A loop that mixes negatively charged glutamates with aromatic and other nonpolar side chains poses a chemical problem: a binder has to cover the greasy patches without leaving the charges, or the exposed backbone, short of hydrogen-bond partners. Here an antibody Fv faces such a loop, and the start of the adjoining helix, on a bacterial nucleoside 2-deoxyribosyltransferase. All structures and outcomes below are computed predictions, not laboratory measurements.

Target sequence: MKKVFLGGTCNGSTWRDTLIKNLKIDYFKPCAEHWTTEMMEEEIKQRAECDFCLYVITPKMTGIYSIAEVVDDSNKRPGKTIFSYLTEDEGYVFSEHQLKSLEQTGKMIQENGAAFFKTLTETADYLNNH

Starting design: VH: QVQLVQSGAEVKKPGSSVKVSCKASGYSIDRLEISWVRQAPGQGLEYLGYIIPKKGKINYNEKFKGRVTITADKSTSTAYMELSSLRSEDTAVYYCARLLRQGDTIIGLDVWGQGTMVTVSS VL: DVVMTQSPLSLPVTLGQPASISCRSSQSLLNSDGNTLLNWFQQRPGQSPRRLIYKASRRFSGVPDRFSGSGSGTDFTLKISRVEAEDVGVYYCMQAIQLPWTFGQGTKLEIK

Here is the predicted structure of the unmutated complex.
């Protein structure tokens, strides 16, 4: 059974639960309240070993590192790499500038040969059929 | 599932007060940021005020100055609106709605409660 | 207070045909960050208002793509490209630029 690394926004977002509801493959959630060295090492291992690396960015994002990760992955492992962003999350929305930047990032990822989807439904369908 | 569930219908006499509750579920308690809006029978929508408990911010529509009190209880994820000195023209459905945010900016409303009918009659 | 004026107030439409609702504000809804703070809501008969559009043109998740919002400054439009039976109800615009937030009078969409 194939496995997907579920990267991207944490900060209490429930996007992973929404995705998993329709997901037919195994997954790894790299989110924890308290990180240990063992957890960080496991995250690195899972990111390297999973059949797919998905990065979903929502307006609840607190940092920008996942964006750097997905762009880097799209250059190194385009066949495994998937990017999506959500326009709303728990009554938060992105600014127009952020939306433009996220769309351009998605286009860059596609140009590198990786996948870019606008919805969790499309993302799940892709993961389930490949 | 994000939900705002309001208390039941009330019948009140002129001069009394009513307190309507709005319980939030299906999202983080930091998002207990609620606006109150009313709709008289067959009429449009009218803003009453909002509360952001985490920031200690409250706003009241000046039209209702001194009659509206909005509070929140984070431990139960519940916001309250109390309207005092009721008049017959206060007969309306009272709604709560979650604030829509872009960063620190309030840009509107998104999720609405089911409404609470308040009837003021002698 | 910012006055929000909708037209028409009553909009009978044939199923499958387009509908267009106008909303005009007494002052610009553009804030200092470059956002246009105009919301659209739908209220079906006997129901509470439901979110449709924020920032004049952004659809909320789950809103059918037959709904579109446009406009800037003081003049705004909500369009339904092909009216369906479920679209019956009253539509409200709301400004969020200045407290107190204010709503248009509503436009009642009916199937004729």

Residues are numbered sequentially along each chain, and binder residues are marked VH or VL. At the start, the backbone of VH Arg101 in CDR-H3 hydrogen-bonds to the backbone of target Gly91 and Val93, while CDR-H1 gathers around target Glu90. In CDR-L2, VL Lys55 and Arg58 form salt bridges with target Glu96.

The first candidate, VH Tyr27His with VH Leu100His, is a far poorer predicted binder than the starting design. The tyrosine in CDR-H1 rests against target Glu90, and the leucine in CDR-H3 against target Gly91. Polar histidines may be poor substitutes for that packing, but the candidate has no reliable modelled pose, and neither replacement can be blamed alone.

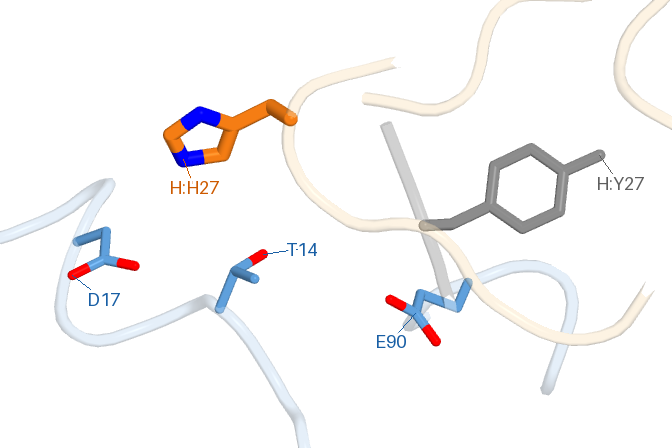
VH Tyr27His laid onto the earlier pose near target Thr14, Asp17 and Glu90, with the old side chain gray, the new one orange and target residues blue. Each close-up shows one of several predicted models, with close polar atoms joined by dashes; the description keeps to bonds found in a majority of the models.

Combining VL Asn35Asp with VL Lys55His gives a better predicted binder. The asparagine in CDR-L1 only grazes target Glu96, whereas the aspartate hydrogen-bonds to its backbone and lies against target Ser95. At VL 55, lysine's salt bridge and its bond to the target Phe94 backbone give way to histidine packing against Ser95 and Glu96 and hydrogen-bonding to the latter. Aspartate often suits the exposed backbone NH groups at the start of a helix, which may help here. Both replacements are carried forward.

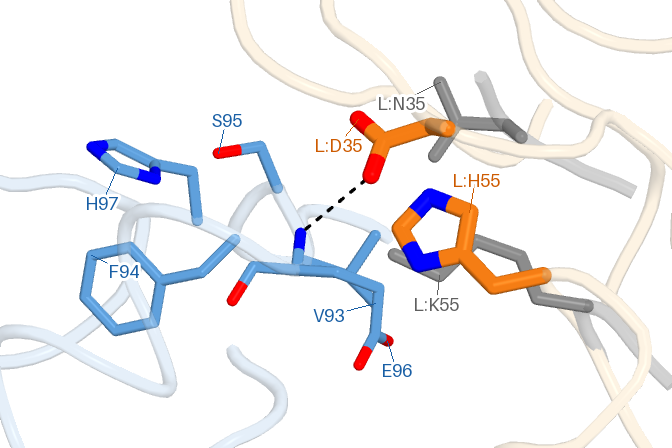
VL Asn35Asp and Lys55His beside target residues Val93 to His97.

VH Gln102Leu with VL His55Glu is a much poorer predicted binder than the best design so far. The glutamine lies along target Val93, Phe94 and Ser95, and the histidine bonds to target Glu96. No dependable pose emerges for their successors. Glutamate could be repelled by Glu96, though the leucine may also contribute.

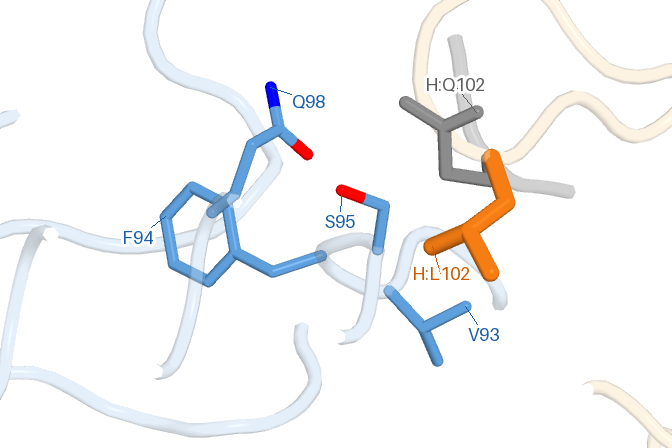
VH Gln102Leu with target Val93, Phe94, Ser95 and Gln98.

A candidate carrying VL His55Lys and VL Arg58Leu is also a far poorer predicted binder. Lysine regains the target Phe94 backbone, but leucine hardly reaches target Glu96, giving up arginine's salt bridge and its packing against target Leu99. VL Asp35 loses its contacts too. Removing a positive charge beside Glu96 is a plausible cause, although it is not tested alone.

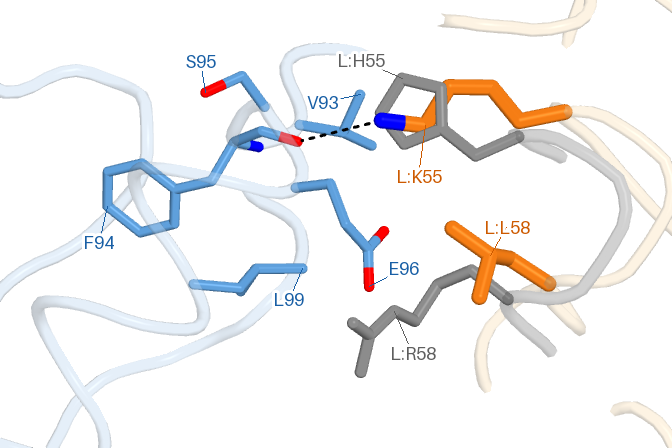
VL His55Lys and Arg58Leu near target Phe94, Glu96 and Leu99.

Pairing VH Asp110Thr with VL Asp35Ile makes a much poorer predicted binder. VH Asp110 only brushes target Gly91, while VL Asp35 holds target Ser95 and the Glu96 backbone. Neither new residue keeps a stable contact, and the pose shifts, costing CDR-H1 contacts with target Glu90. Isoleucine's side chain cannot hydrogen-bond, which may explain part of the loss.

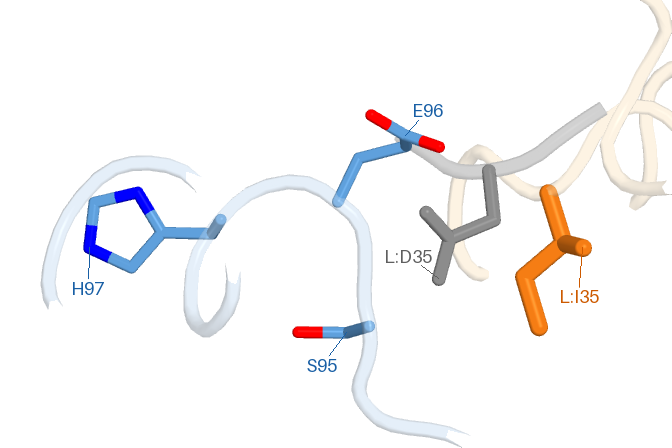
VL Asp35Ile beside target Ser95, Glu96 and His97.

On its own, VH Ser28Asn is about as good a predicted binder as the best design so far. The serine's backbone bond to target Glu90 is traded for glancing contacts with target Gly12, Lys60 and Glu90, and VH Tyr27 stops packing against Glu90. These particular CDR-H1 contacts seem dispensable. The replacement is not kept.

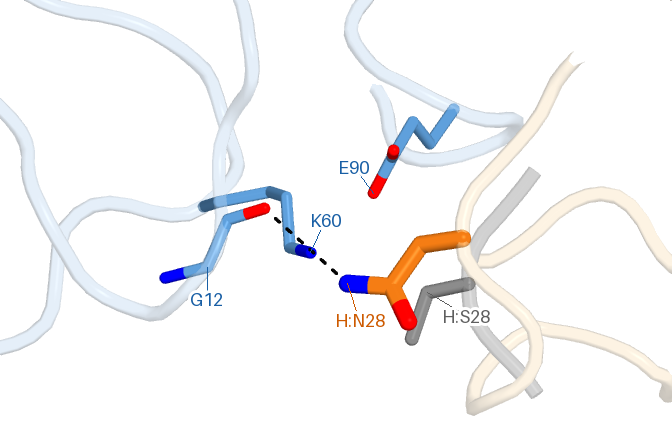
VH Ser28Asn among target Gly12, Lys60 and Glu90.

VL Phe60Met, in CDR-L2, yields neither a better nor a poorer predicted binder. The phenylalanine ring leans on target Glu88, which the flexible methionine scarcely meets. VH Asp110 also ends up near the like charge of Glu88, and VH Tyr27 leaves target Glu90. The contacts do not explain why this costs so little. Phenylalanine stays.

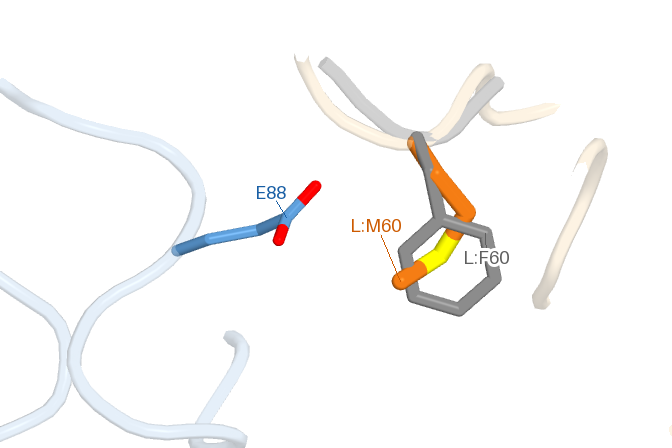
VL Phe60Met next to target Glu88.

With VH Arg101Thr, the candidate is a comparable predicted binder and is not adopted. Threonine keeps arginine's backbone bonds to target Gly91 and Val93 and its packing against target Tyr92. Nearby contacts rearrange, with VH Glu33 gaining a bond to Tyr92 and VH Arg31 losing one to Gly91. The position appears to work largely through its main chain, with no need for a positive charge.

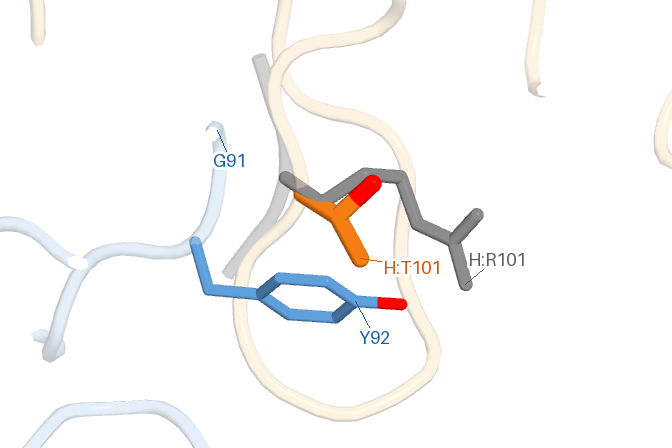
VH Arg101Thr beside target Gly91 and Tyr92.

VH Arg98Phe together with VL Arg58Pro is a far poorer predicted binder. The VH arginine lies against target Glu90, and the VL arginine pairs with target Glu96 and touches Leu99. The candidate cannot be placed on the target with confidence. Both replacements remove positive charge near glutamates, and proline could also distort CDR-L2, but their effects cannot be separated.

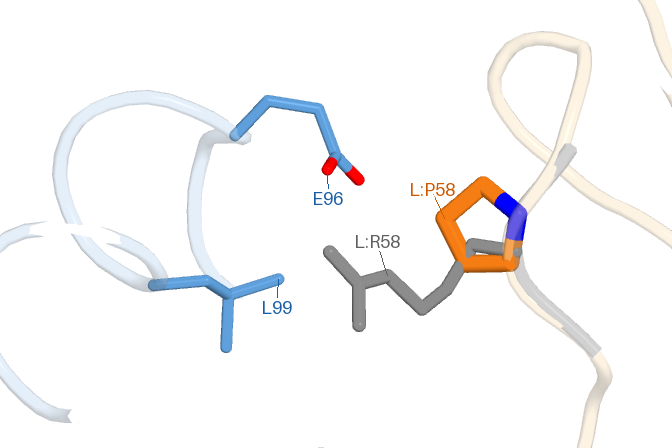
VL Arg58Pro laid onto the earlier pose, with target Glu96 and Leu99.

The single replacement VL Asp35Ser gives a poorer predicted binder. Serine preserves the bond to the target Glu96 backbone but loses the packing against target Ser95. VL His55 also lets go of Ser95 and Glu96, bonding to the target Phe94 backbone instead. Aspartate therefore seems to offer more than a hydrogen bond, perhaps through its greater reach or its charge.

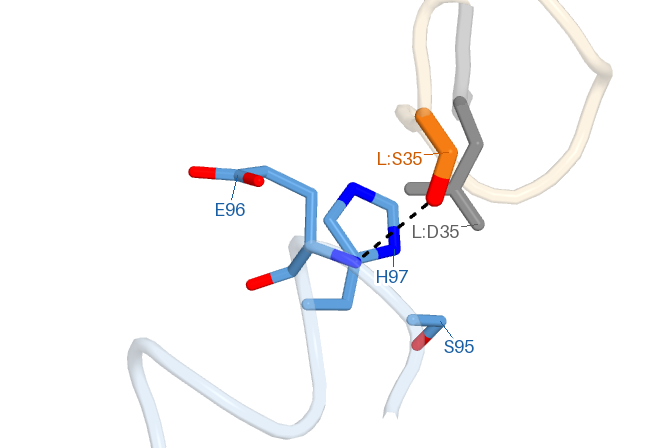
VL Asp35Ser near target Ser95, Glu96 and His97.

Two adjacent CDR-H3 replacements, VH Gln102Tyr and Gly103Ile, produce a much poorer predicted binder. Tyrosine keeps glutamine's contacts with target Phe94 and Ser95 and exchanges Val93 for Gln98. The glycine skims target Tyr92 and Val93, whereas isoleucine finds no lasting partner, and VL His55 loses its bond to target Glu96. Added bulk, or the loss of glycine's flexibility, may strain the loop.

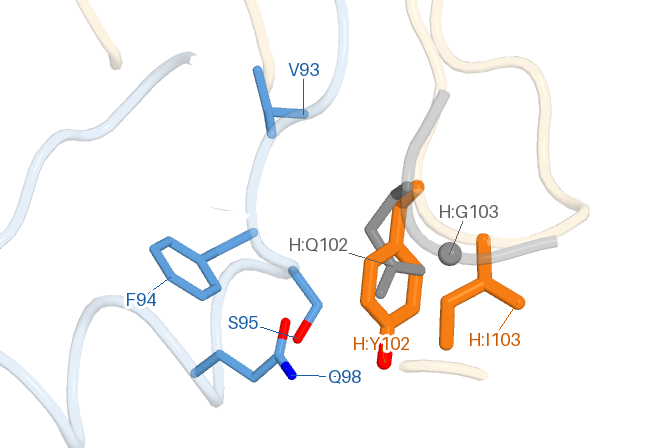
VH Gln102Tyr and Gly103Ile with target Val93, Phe94, Ser95 and Gln98.

VH Arg101Lys plus VL His55Lys is a similar predicted binder to the best design so far, which stays in place. The VH lysine reproduces arginine's contacts. The VL lysine swaps histidine's contacts for a salt bridge to target Glu96 and a bond to the Phe94 backbone, perhaps offsetting the lost contacts of VL Asp35, now close to Glu96's like charge. Since lysine is tolerated here, VL Arg58Leu looks the likelier culprit in the earlier pairing with His55Lys.

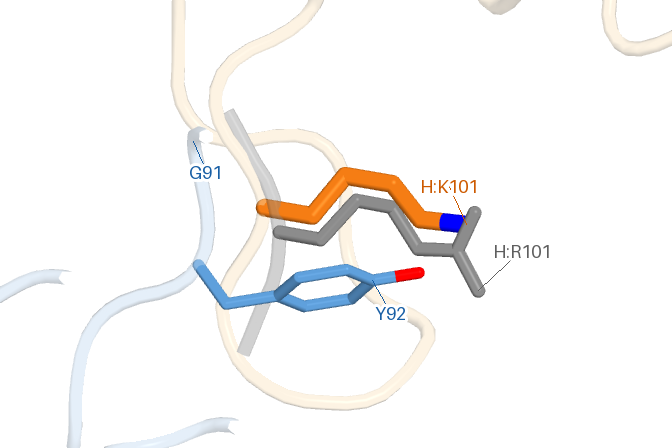
VH Arg101Lys alongside target Gly91 and Tyr92.

The candidate with VH Arg101Ile and VH Asp110Tyr is a better predicted binder. Isoleucine retains the backbone bonds and the packing against target Tyr92. Where aspartate only skirts target Gly91, tyrosine covers Glu90 and Gly91 and hydrogen-bonds to Glu88. VH Val2, Tyr27 and Glu33 gain contacts with target Glu90, Thr14 and Tyr92 respectively, while VH Ser28 and Arg31 lose some of theirs. Exchanging an acid for an aromatic hydrogen-bond donor among glutamates plausibly helps, though the gain belongs to the pair. Both are carried forward.

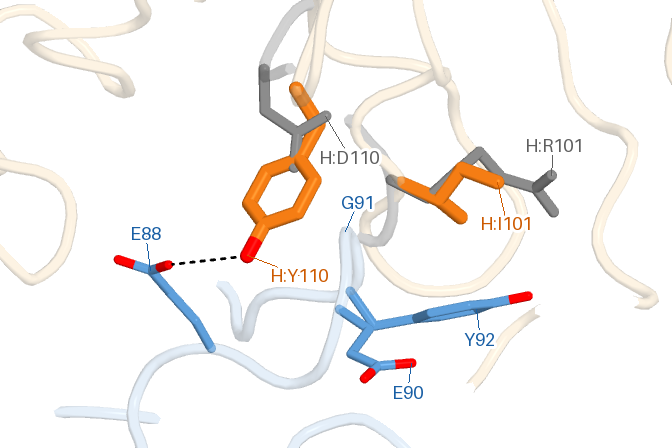
VH Arg101Ile and Asp110Tyr with target Glu88, Glu90, Gly91 and Tyr92.

Adding VH Ser28Asn and VH Gln102His makes a poorer predicted binder than the best design so far. Asparagine bonds to target Glu90, as serine does, and also packs against it. Histidine keeps glutamine's contacts with target Phe94 and Ser95 and adds packing and a hydrogen bond at Val93. Losses elsewhere may outweigh these gains: VH Val2 leaves Glu90, and target Glu96 loses its packing with VL Asp35 and its bond to VL His55.

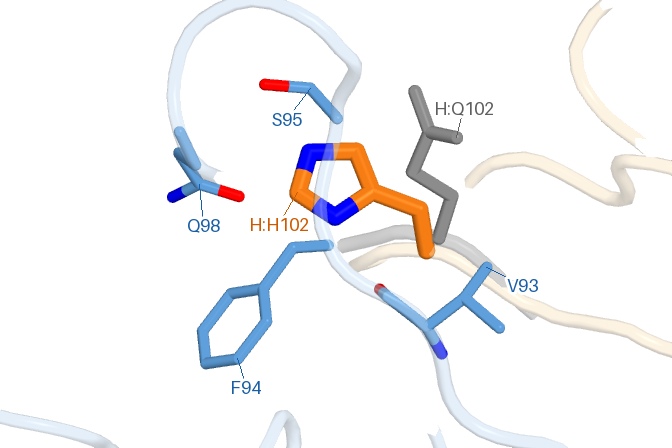
VH Gln102His near target Val93, Phe94, Ser95 and Gln98.

With VH Gln102Asp and VH Tyr110Phe, the result is a far poorer predicted binder. Glutamine's packing against target Phe94 and Ser95 is entrusted to a shorter, charged side chain, and phenylalanine lacks the hydroxyl that lets tyrosine bond to target Glu88. Either could hurt, but there is no trustworthy pose from which to read new contacts.

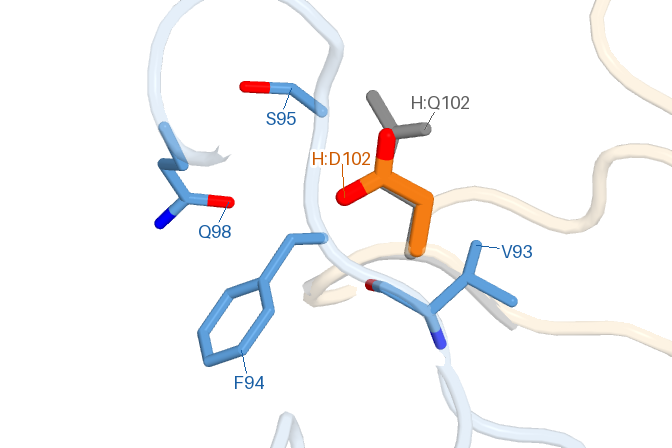
VH Gln102Asp beside target Val93, Phe94, Ser95 and Gln98.

VL Ser61Asn, a lone replacement in CDR-L2, is a better predicted binder and is kept. Both residues bond to target Glu88 through their backbone, but asparagine packs against the glutamate where serine offers a side-chain hydrogen bond. The larger amide may fit more snugly, although the contacts do not clearly account for the gain.

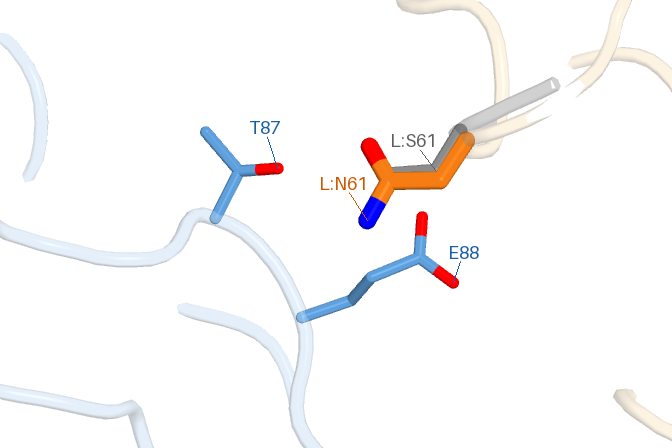
VL Ser61Asn next to target Thr87 and Glu88.

That candidate is the best design overall. It carries VH Arg101Ile and Asp110Tyr with VL Asn35Asp, Lys55His and Ser61Asn, and it is a far better predicted binder than the starting design, with a confidently modelled interface.

Final design: VH: QVQLVQSGAEVKKPGSSVKVSCKASGYSIDRLEISWVRQAPGQGLEYLGYIIPKKGKINYNEKFKGRVTITADKSTSTAYMELSSLRSEDTAVYYCARLLIQGDTIIGLYVWGQGTMVTVSS VL: DVVMTQSPLSLPVTLGQPASISCRSSQSLLNSDGDTLLNWFQQRPGQSPRRLIYHASRRFNGVPDRFSGSGSGTDFTLKISRVEAEDVGVYYCMQAIQLPWTFGQGTKLEIK

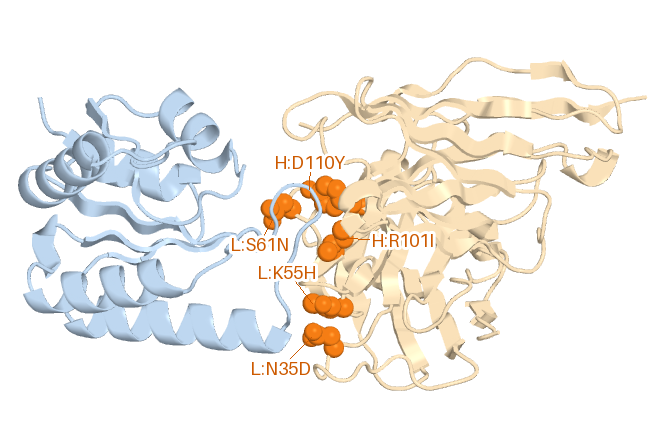
The whole final complex, with the target pale blue, the binder pale orange and the side chains that differ from the start as orange spheres.

For this target, the predictions favor a CDR-H3 that pairs its backbone with target Gly91 and Val93. VH 101 does this with arginine, lysine, threonine or isoleucine, while VH Leu100, VH Ile107 and VL Tyr54 give Val93 nonpolar cover. Beside target Phe94 and Ser95, glutamine is the safest choice at VH 102: every candidate replacing it fares worse, though each also carries a second replacement.

Around target Glu88 and Glu90, the favored side chains are neutral ones that can both pack and hydrogen-bond, namely tyrosine at VH 110 and asparagine at VL 61. At target Glu96, the predictions favor aspartate at VL 35 for the backbone, with histidine or lysine at VL 55 and arginine at VL 58 for the acidic side chain. They argue against shrinking VL Asp35 to serine and, on the less direct evidence of paired replacements, against nonpolar residues at VL 35 or 58, acids at VL 55 or VH 102, histidines at VH 27 and 100, and extra bulk at VH 102 and 103.